# Fitting a minibinder to the β-sheet of a secretion chaperone

How can a helical protein grip a β-sheet whose aromatic and aliphatic side chains lie among acidic and other polar groups? Covering nonpolar surface is generally favorable, but polar groups that lose their water need new partners. This is the problem posed by the target, a type III secretion system chaperone from Thalassomonas.

Target sequence: MEPLDKFKLLMADIGEVLKASSVVQFENGYWLIEYGDSELVWVYYHQQDDSFTLSGEAGAIEKQDQLELYKFFLTFNALGQEQRSVKTALSGSGDSCLLLGDYSAASLNTLEFSAIFFNFAEQMIHWRYLLKSWPTATSQDKQKLVDNISFMNPNMIRA

Starting minibinder, 63 residues: LEEFLARLEDPKDREFLRRAHNLIDGLLRIYGLGRGEITEEEFERLTRRFAEEIIAYIRARRQ

The predicted pose of the binder on its target:
């Protein structure tokens, strides 16, 4: 079975495992997953290397905060290259933060996909909270938000 | 995108289209145009096609 066909079969069955409101296949290797309260994640399958990308919109960036947040996004991406599955990006206008995760589809089953998806969804929650909190946060609060998200899921490395 | 938003009456449906399309536009820019895998002409065609497909999805789920 061709890798794309295997991935299509995986996506056809994943809705119940994720408890998603919908999983809809769009054009050529794109799926839209609706879950939770109005949350959206796009899935894009890369035929070239049997991999996929999860994409979600983490939140809006207030104009007065752009410089600070852009600097943090760059730092987050640079420091997490080998240790994190996700990276930040900007919408075309730069007015919102996108979260992107790149993963292998090789030998992927529904349990493994769901683990990847829920980890991504949890990161979306933390990023959304950071972006929502940032405009009114003190410098001390900003540092706490940065620390929390930089060391995602405090269970990553045991103290 | 505005011409496609005008096809929807419900503000919640318009917001859904805007969000879903904004994300796919970003993906196409980064992984399609950015990697040189699609032309600007193909990018424009795909973004319009996705807008139509998202509208079709919205209408299908409305019952």
């Amino acid at each position: 079975m061709e890798p794309l066909d295997k991935f299509k079969l995986l996506m056809a069955d994943i809705g119940e495992v994720l408890k998603a409101s919908s999983v809809v296949q769009f054009e050529n290797g794109y799926w839209l997953i609706e879950y939770g309260d109005s949350e959206l994640v796009w899935v894009y399958y890369h035929q070239q290397d049997d991999s996929f990308t999860l994409s979600g919109e983490a939140g809006a960036i207030e104009k007065q905060d752009q410089l600070e947040l852009y600097k943090f996004f760059l730092t987050f991406n640079a420091l997490g290259q080998e240790q994190r599955s996700v990276k930040t990006a900007l919408s075309g206008s730069g007015d919102s933060c996108l979260l992107l995760g790149d993963y292998s589809a090789a030998s992927l089953n529904t349990l493994e996909f769901s683990a990847i998806f829920f980890n991504f969804a949890e990161q979306m929650i933390h990023w959304r909270y950071l972006l929502k909190s940032w405009p009114t946060a003190t410098s001390q609060d900003k540092q706490k938000l940065v620390d929390n998200i930089s060391f995602m899921n405090p269970n990553m490395i045991r103290a | 995108l505005e011409e496609f938003l005008a096809r929807l009456e419900d503000p919640k449906d318009r917001e859904f289209l805007r969000r879903a399309h904004n994300l796919i536009d970003g993906l196409l820019r980064i992984y399609g145009l950015g990697r040189g895998e699609i032309t600007e002409e193909e990018f424009e065609r795909l973004t319009r096609r996705f807008a139509e497909e998202i509208i079709a999805y919205i209408r299908a789920r409305r019952q």

All structures and binding outcomes here are computed, and none is measured. Each candidate is made from, and compared with, the best design so far, called the reference.

## A20P + L27M

In binder helix 2, the backbone of Ala20 hydrogen-bonds to target Trp42, while Leu27 lies against target Trp42 and Ser55. Does A20P + L27M affect binding?

It seems to: predicted binding weakens greatly, and the pair is dropped. No reliable bound structure emerges. Proline is a plausible cause because it disrupts helical hydrogen bonding, but its effect cannot be separated from methionine's.

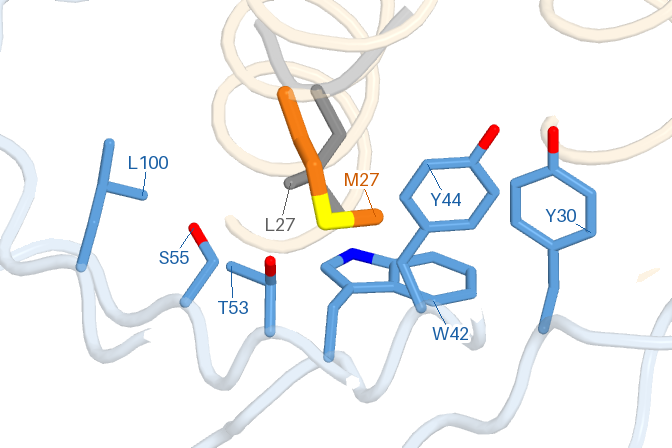
L27M, with the old side chain gray, the new one orange and target residues, including Trp42 and Ser55, blue. The close-ups each come from a single predicted structure, whose polar contacts are dashed; the text goes by what most predictions agree on, which may be fewer bonds.

## I24W + I54Y

The binder's Ile24 (helix 2) touches target Tyr30 and Trp42, and its Ile54 (helix 3) touches target Phe26 and Trp42. How does I24W + I54Y fare against the reference?

It is predicted to fare far worse and is discarded. Its placement on the target is too uncertain to interpret, though the bulky rings may overcrowd the space around target Trp42.

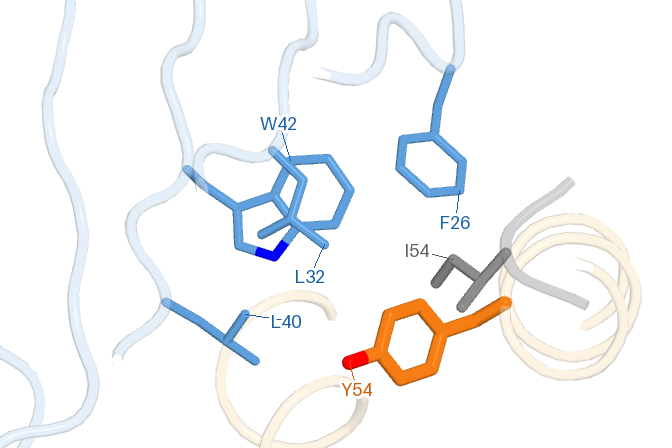
I54Y with target Phe26, Leu32, Leu40 and Trp42.

## R49K

Arg49 in binder helix 3 rests against target Glu27 and forms a salt bridge with it. Does R49K enhance binding?

No, predicted binding is essentially unaltered, so arginine stays. Lysine preserves both the packing and the salt bridge, which probably makes it an adequate substitute beside this acid.

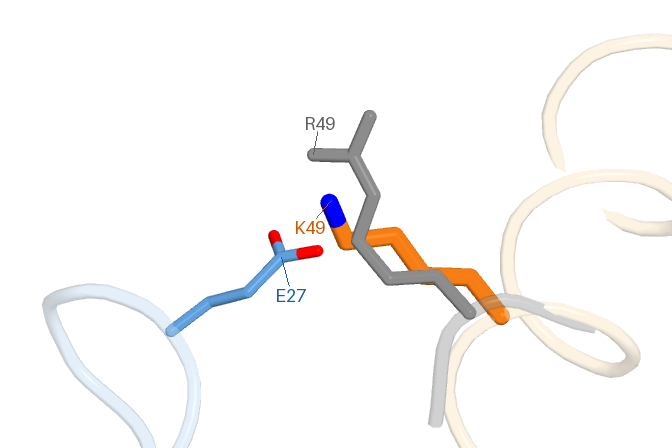
R49K beside target Glu27.

## R35F

Arg35 in binder helix 2 only grazes target His46. Does R35F represent an improvement?

No; modelled binding is neither better nor worse, and the change is not kept. Phenylalanine finds no lasting contact with the target, suggesting that this position is too peripheral for a ring to help.

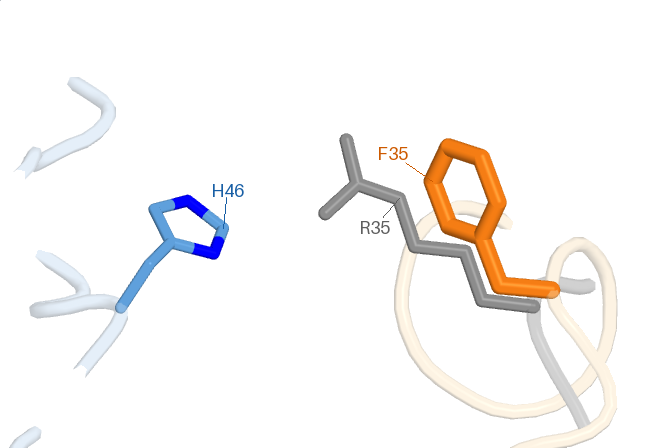
R35F near target His46.

## Y57M

Tyr57 in binder helix 3 hydrogen-bonds to the target's Ser22 and Glu34 and covers its Val24 and Phe26. Is Y57M a neutral change?

Yes, it is predicted to be neutral, and tyrosine remains. Methionine gives up the hydrogen bonds but still touches target Val24 and Phe26. Binder Phe50 and Ile54 lose contact with target Trp42. Gains elsewhere may compensate: binder Leu27 and Leu28 reach target Tyr30, and binder Arg45 pairs with target Glu27.

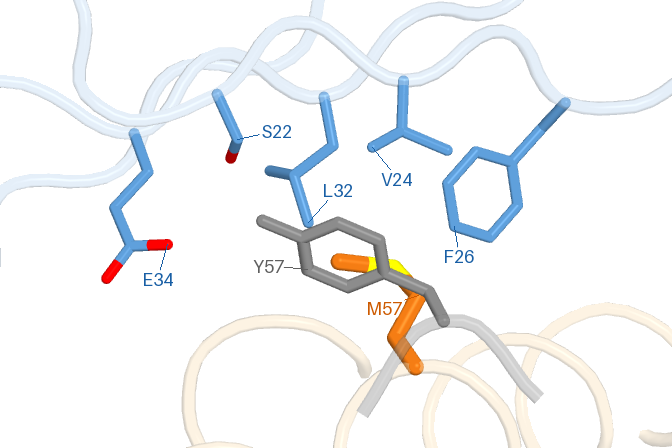
Y57M with target Ser22, Val24, Phe26 and Glu34.

## F16L + I24F

In binder helix 2, Phe16 spans target Leu32, Glu34 and Leu40, while Ile24 meets target Tyr30 and Trp42. How does F16L + I24F compare with the reference?

It is expected to underperform and is set aside. Of those target partners, Leu16 keeps only Leu40, and Phe24 only Trp42. Leucine may be too small for its patch, or phenylalanine too bulky beside the target's rings, or both.

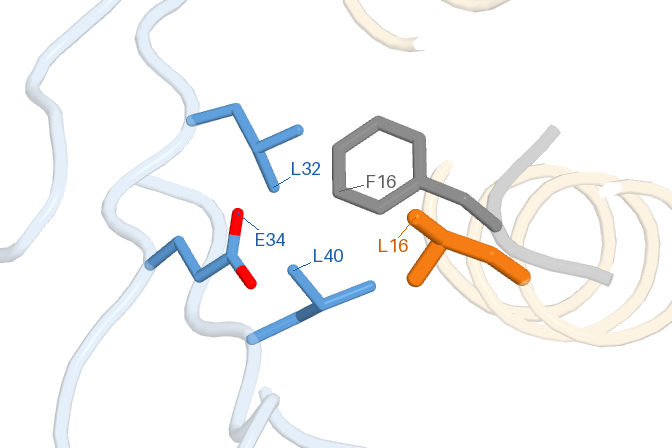
F16L with target Leu32, Glu34 and Leu40.

## Y31F + R49V

Binder Tyr31, in helix 2, contacts target His46 and Thr53 and hydrogen-bonds to target Asp102. Binder Arg49 pairs with target Glu27. Does Y31F + R49V affect binding?

It doesn't appear to in the prediction, and neither change is kept. Phe31 loses the hydrogen bond but adds target Tyr44 to its packing, while Val49 scarcely reaches target Glu27. The lost polar interactions may be worth little, or the added packing may offset them.

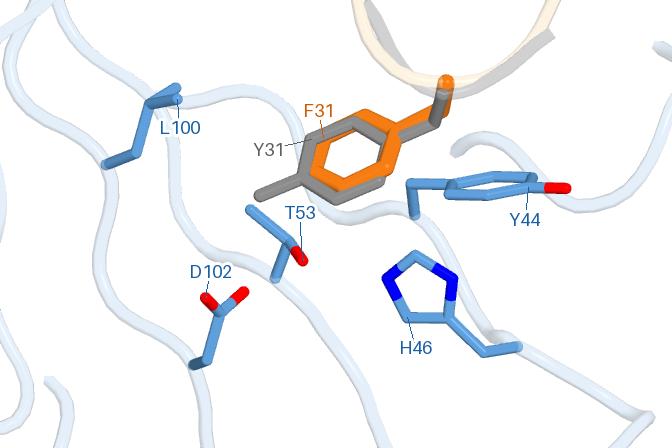
Y31F with target Tyr44, His46, Thr53 and Asp102.

## F50A + E53R

In binder helix 3, Phe50 nestles against target Phe26, Tyr30 and Trp42. Binder Glu53 touches target Phe26 and hydrogen-bonds to the backbone of target Glu27, despite their like charges. How does F50A + E53R fare?

It fares worse in the prediction and is dropped. Ala50 merely brushes target Phe26, while Arg53 hydrogen-bonds to the target backbone at Gln25 and Phe26. Losing the ring probably outweighs any relief of repulsion, although arginine may carry its own cost.

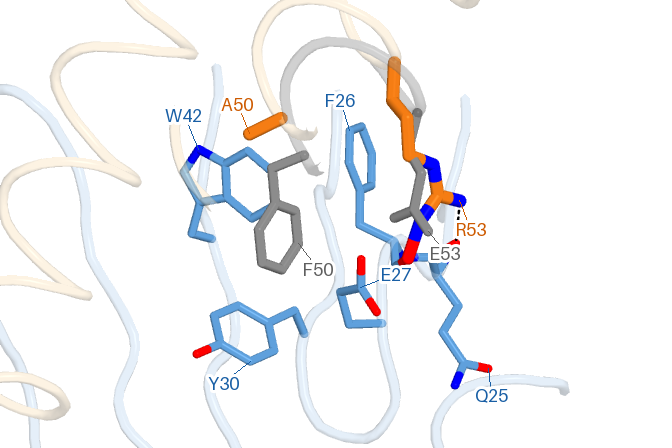
F50A + E53R with target Gln25, Phe26, Glu27, Tyr30 and Trp42.

## I24Q + L27Q

Binder Ile24 and Leu27 both lean on target Trp42, and also touch target Tyr30 and Ser55, respectively. Does I24Q + L27Q enhance binding?

No, it reduces predicted binding, and the reference stands. Gln24 loses target Tyr30. Gln27 leaves target Trp42 for Tyr44 and hydrogen-bonds to target Ser55. That bond may not repay the cost of burying polar amides among aromatic rings.

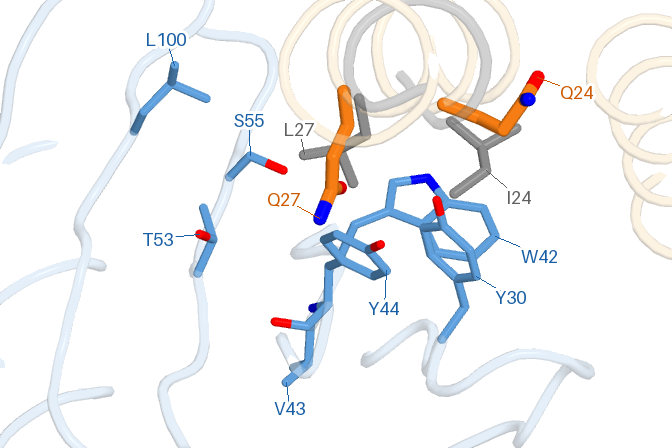
I24Q + L27Q with target Tyr30, Trp42, Tyr44 and Ser55.

## I24M + E53R

Binder Ile24 contacts target Tyr30 and Trp42, and binder Glu53 sits by target Phe26 and Glu27. Is I24M + E53R an improvement?

No, it is a predicted regression and is not adopted. Met24 keeps target Trp42 but loses Tyr30, and binder Phe50 and Ile54 slip off that tryptophan. Arg53 touches target Phe26 and hydrogen-bonds to its backbone. A longer chain at position 24 may disturb the packing, but arginine could share the blame.

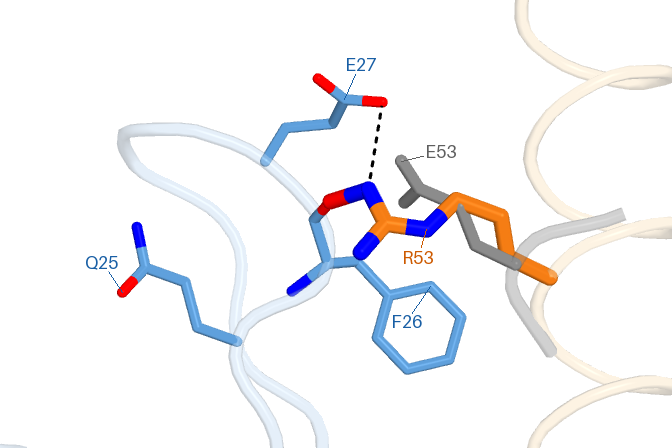
E53R with target Gln25, Phe26 and Glu27.

## I30V + R61I

Ile30 in binder helix 2 skims target Ala89 and Leu100, and Arg61 in helix 3 forms a salt bridge with target Glu34. Is I30V + R61I neutral?

Yes, computed binding is about the same, so the reference is retained. Val30 settles against target Leu100, while Ile61 has no stable partner. The salt bridge seems either dispensable or balanced by gains such as a new one between binder Arg19 and target Glu57.

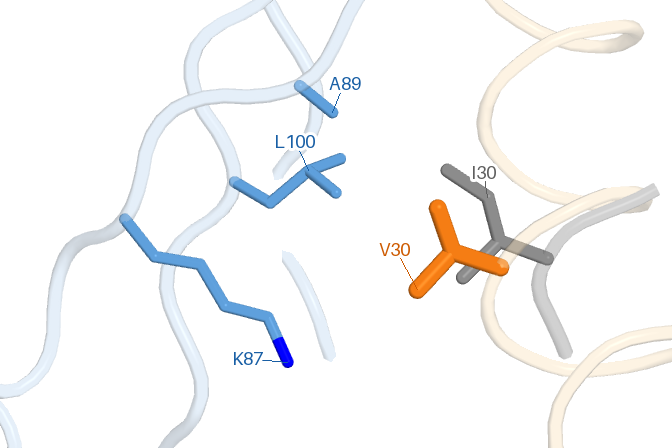
I30V with target Lys87, Ala89 and Leu100.

## L23Q

Leu23 in binder helix 2 lies over target Trp42, Gly56 and Glu57. How does L23Q compare with the reference?

It is predicted to outperform it and becomes the new reference. Gln23 touches the same target residues, so the contacts do not explain the gain. One possibility is that an amide suits the nearby backbone and carboxylate better than leucine does.

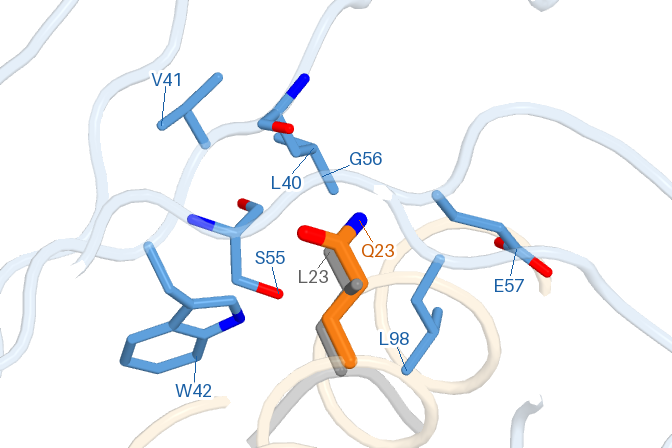
L23Q with target Leu40, Trp42, Gly56 and Glu57.

## I24V + D25E

In binder helix 2, Ile24 meets target Tyr30 and Trp42, while Asp25 hardly reaches Gly92 in a target loop. Does I24V + D25E affect binding?

It seems to: predicted binding improves greatly, and both changes join L23Q in the reference. Val24 keeps both aromatic partners, and the longer Glu25 hydrogen-bonds to the backbone of target Gly92, which binder Arg29 no longer touches. Binder Arg19 gains salt bridges with target Glu39 and Glu57. Less bulk and more reach may seat the helix better, but neither change can be credited alone.

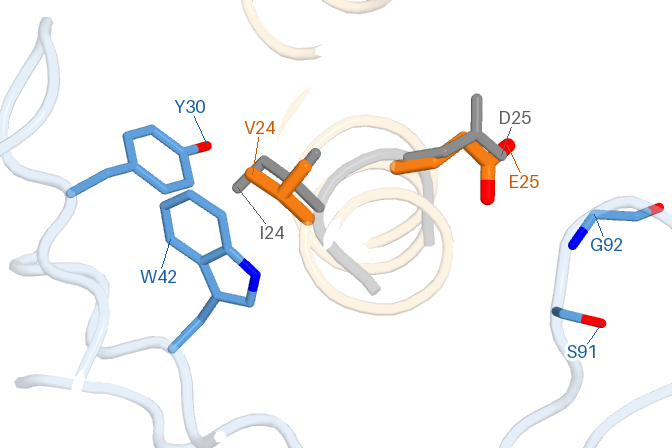
I24V + D25E with target Tyr30, Trp42, Ser91 and Gly92.

## F50H

Binder Phe50 fits against target Phe26, Tyr30 and Trp42. How does F50H fare against the reference?

It is predicted to fare far worse, so phenylalanine stays. His50 holds only target Tyr30, and binder Tyr57 also loses target Phe26. Histidine is probably too small and polar for this aromatic cluster, and because the change comes alone, it shows that position 50 itself matters.

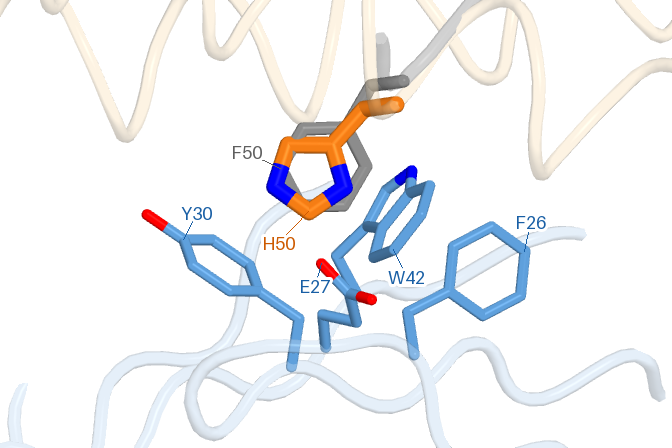
F50H with target Phe26, Glu27, Tyr30 and Trp42.

## R19Y + R49H

Arg19 in binder helix 2 pairs with the target's Glu39 and Glu57, touches its Leu40 and hydrogen-bonds to its Ser38 backbone, though target Arg128 is close. Binder Arg49 pairs with target Glu27. Does R19Y + R49H enhance binding?

No, it reduces modelled binding, and both arginines stay. Tyr19 hydrogen-bonds to target Glu39 and Arg128, and His49 to target Glu27, but the salt bridges vanish. Since position 49 accepts valine in an earlier pair, the lost charge at 19 is the likelier cause.

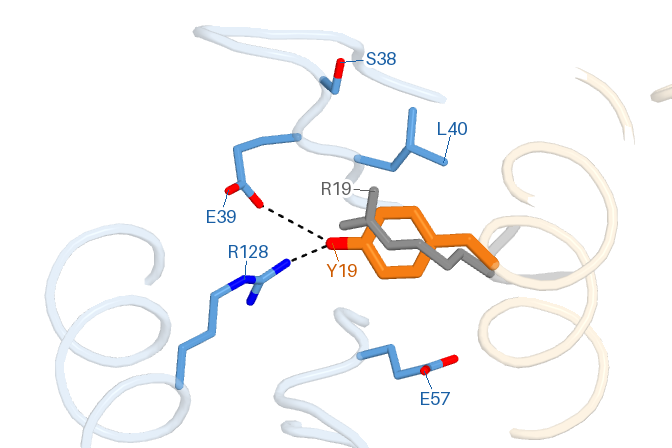
R19Y with target Ser38, Glu39, Leu40, Glu57 and Arg128.

## L27I

In the current reference, binder Leu27 rests on target Tyr30, Thr53 and Ser55. Does L27I represent an improvement?

No; predicted binding is neither better nor worse, and leucine is retained. Ile27 trades target Thr53 for Tyr44 and keeps the other partners. Its matching size and nonpolar character probably make the exchange even.

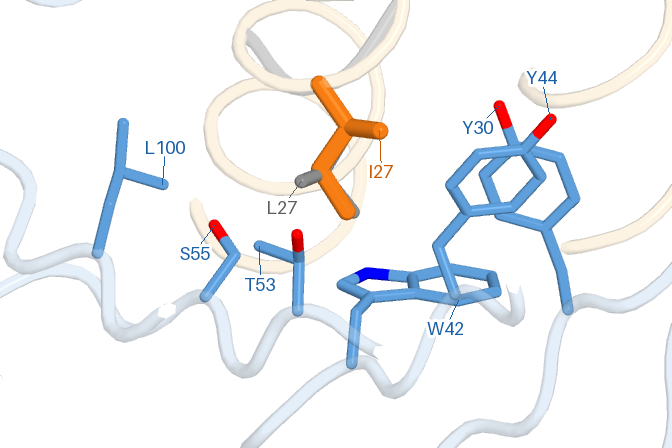
L27I with target Tyr30, Tyr44, Thr53 and Ser55.

## R18K + F50Y

Arg18 in binder helix 2 forms a salt bridge with target Glu57, and binder Phe50 contacts target Phe26, Tyr30 and Trp42. Is R18K + F50Y neutral?

No, it is predicted to be highly detrimental and is discarded. Lys18 has no persistent target contact. Tyr50 hydrogen-bonds to the backbone of target Glu27 but loses target Trp42. The hydroxyl may pull the ring out of place, and the missing salt bridge may add to the cost.

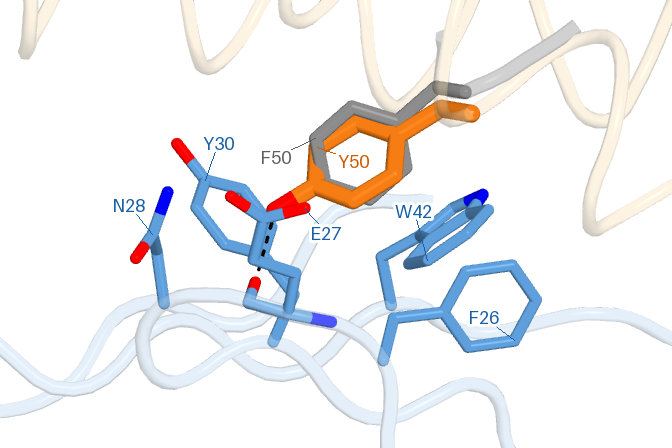
F50Y with target Phe26, Glu27, Tyr30 and Trp42.

## G26A

Gly26 in binder helix 2 makes only glancing contact with target Leu98. How does G26A compare with the reference?

It is expected to match it and is not carried forward. Ala26 still only grazes that leucine, and hydrogen bonds from binder Asn22 to target Glu57 and binder Glu25 to target Gly92 disappear. These may contribute little, or alanine's preference for helices may compensate.

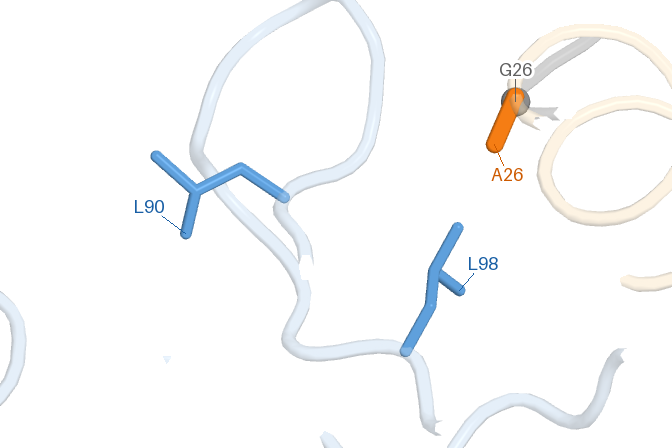
G26A with target Leu90 and Leu98.

## What this target asks of a binder

The best design carries L23Q + I24V + D25E and is predicted to bind far better than the start.

Final sequence: LEEFLARLEDPKDREFLRRAHNQVEGLLRIYGLGRGEITEEEFERLTRRFAEEIIAYIRARRQ

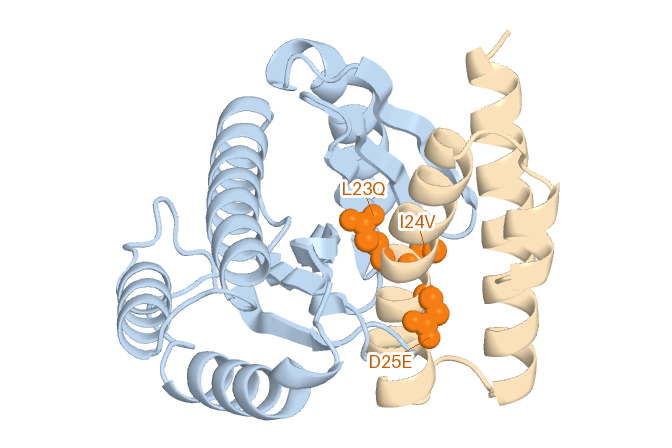
The final complex, with the target pale blue, the binder pale orange and the side chains changed by L23Q + I24V + D25E as orange spheres.

The predictions favor a closely fitted nonpolar core, with binder positions 24, 50 and 54 against the aromatic cluster of target Phe26, Tyr30 and Trp42. Phenylalanine is preferred at 50, where candidates with alanine, histidine or tyrosine all lose ground. Compact, branched side chains appear to suit 24 (valine) and 54 (isoleucine), although that evidence comes from paired changes. Leucine or isoleucine serves at 27, and binder Phe16 extends the packing to target Leu32 and Leu40.

Around this core, the predictions favor polar side chains on binder helix 2. Glutamine is preferred to leucine at 23, and in the final model it hydrogen-bonds to the backbone of target Leu40. Glutamate at 25 reaches the target's Gly92 loop, while arginines at 18 and 19 meet the acidic patch of target Glu39 and Glu57. Binder positions 26, 30, 31, 35, 49, 57 and 61 each tolerate at least one substitution.

The modelled losses argue against proline within helix 2, bulky or polar groups in the core and removing the arginines at 18 and 19. They also caution against trading core packing for a new hydrogen bond.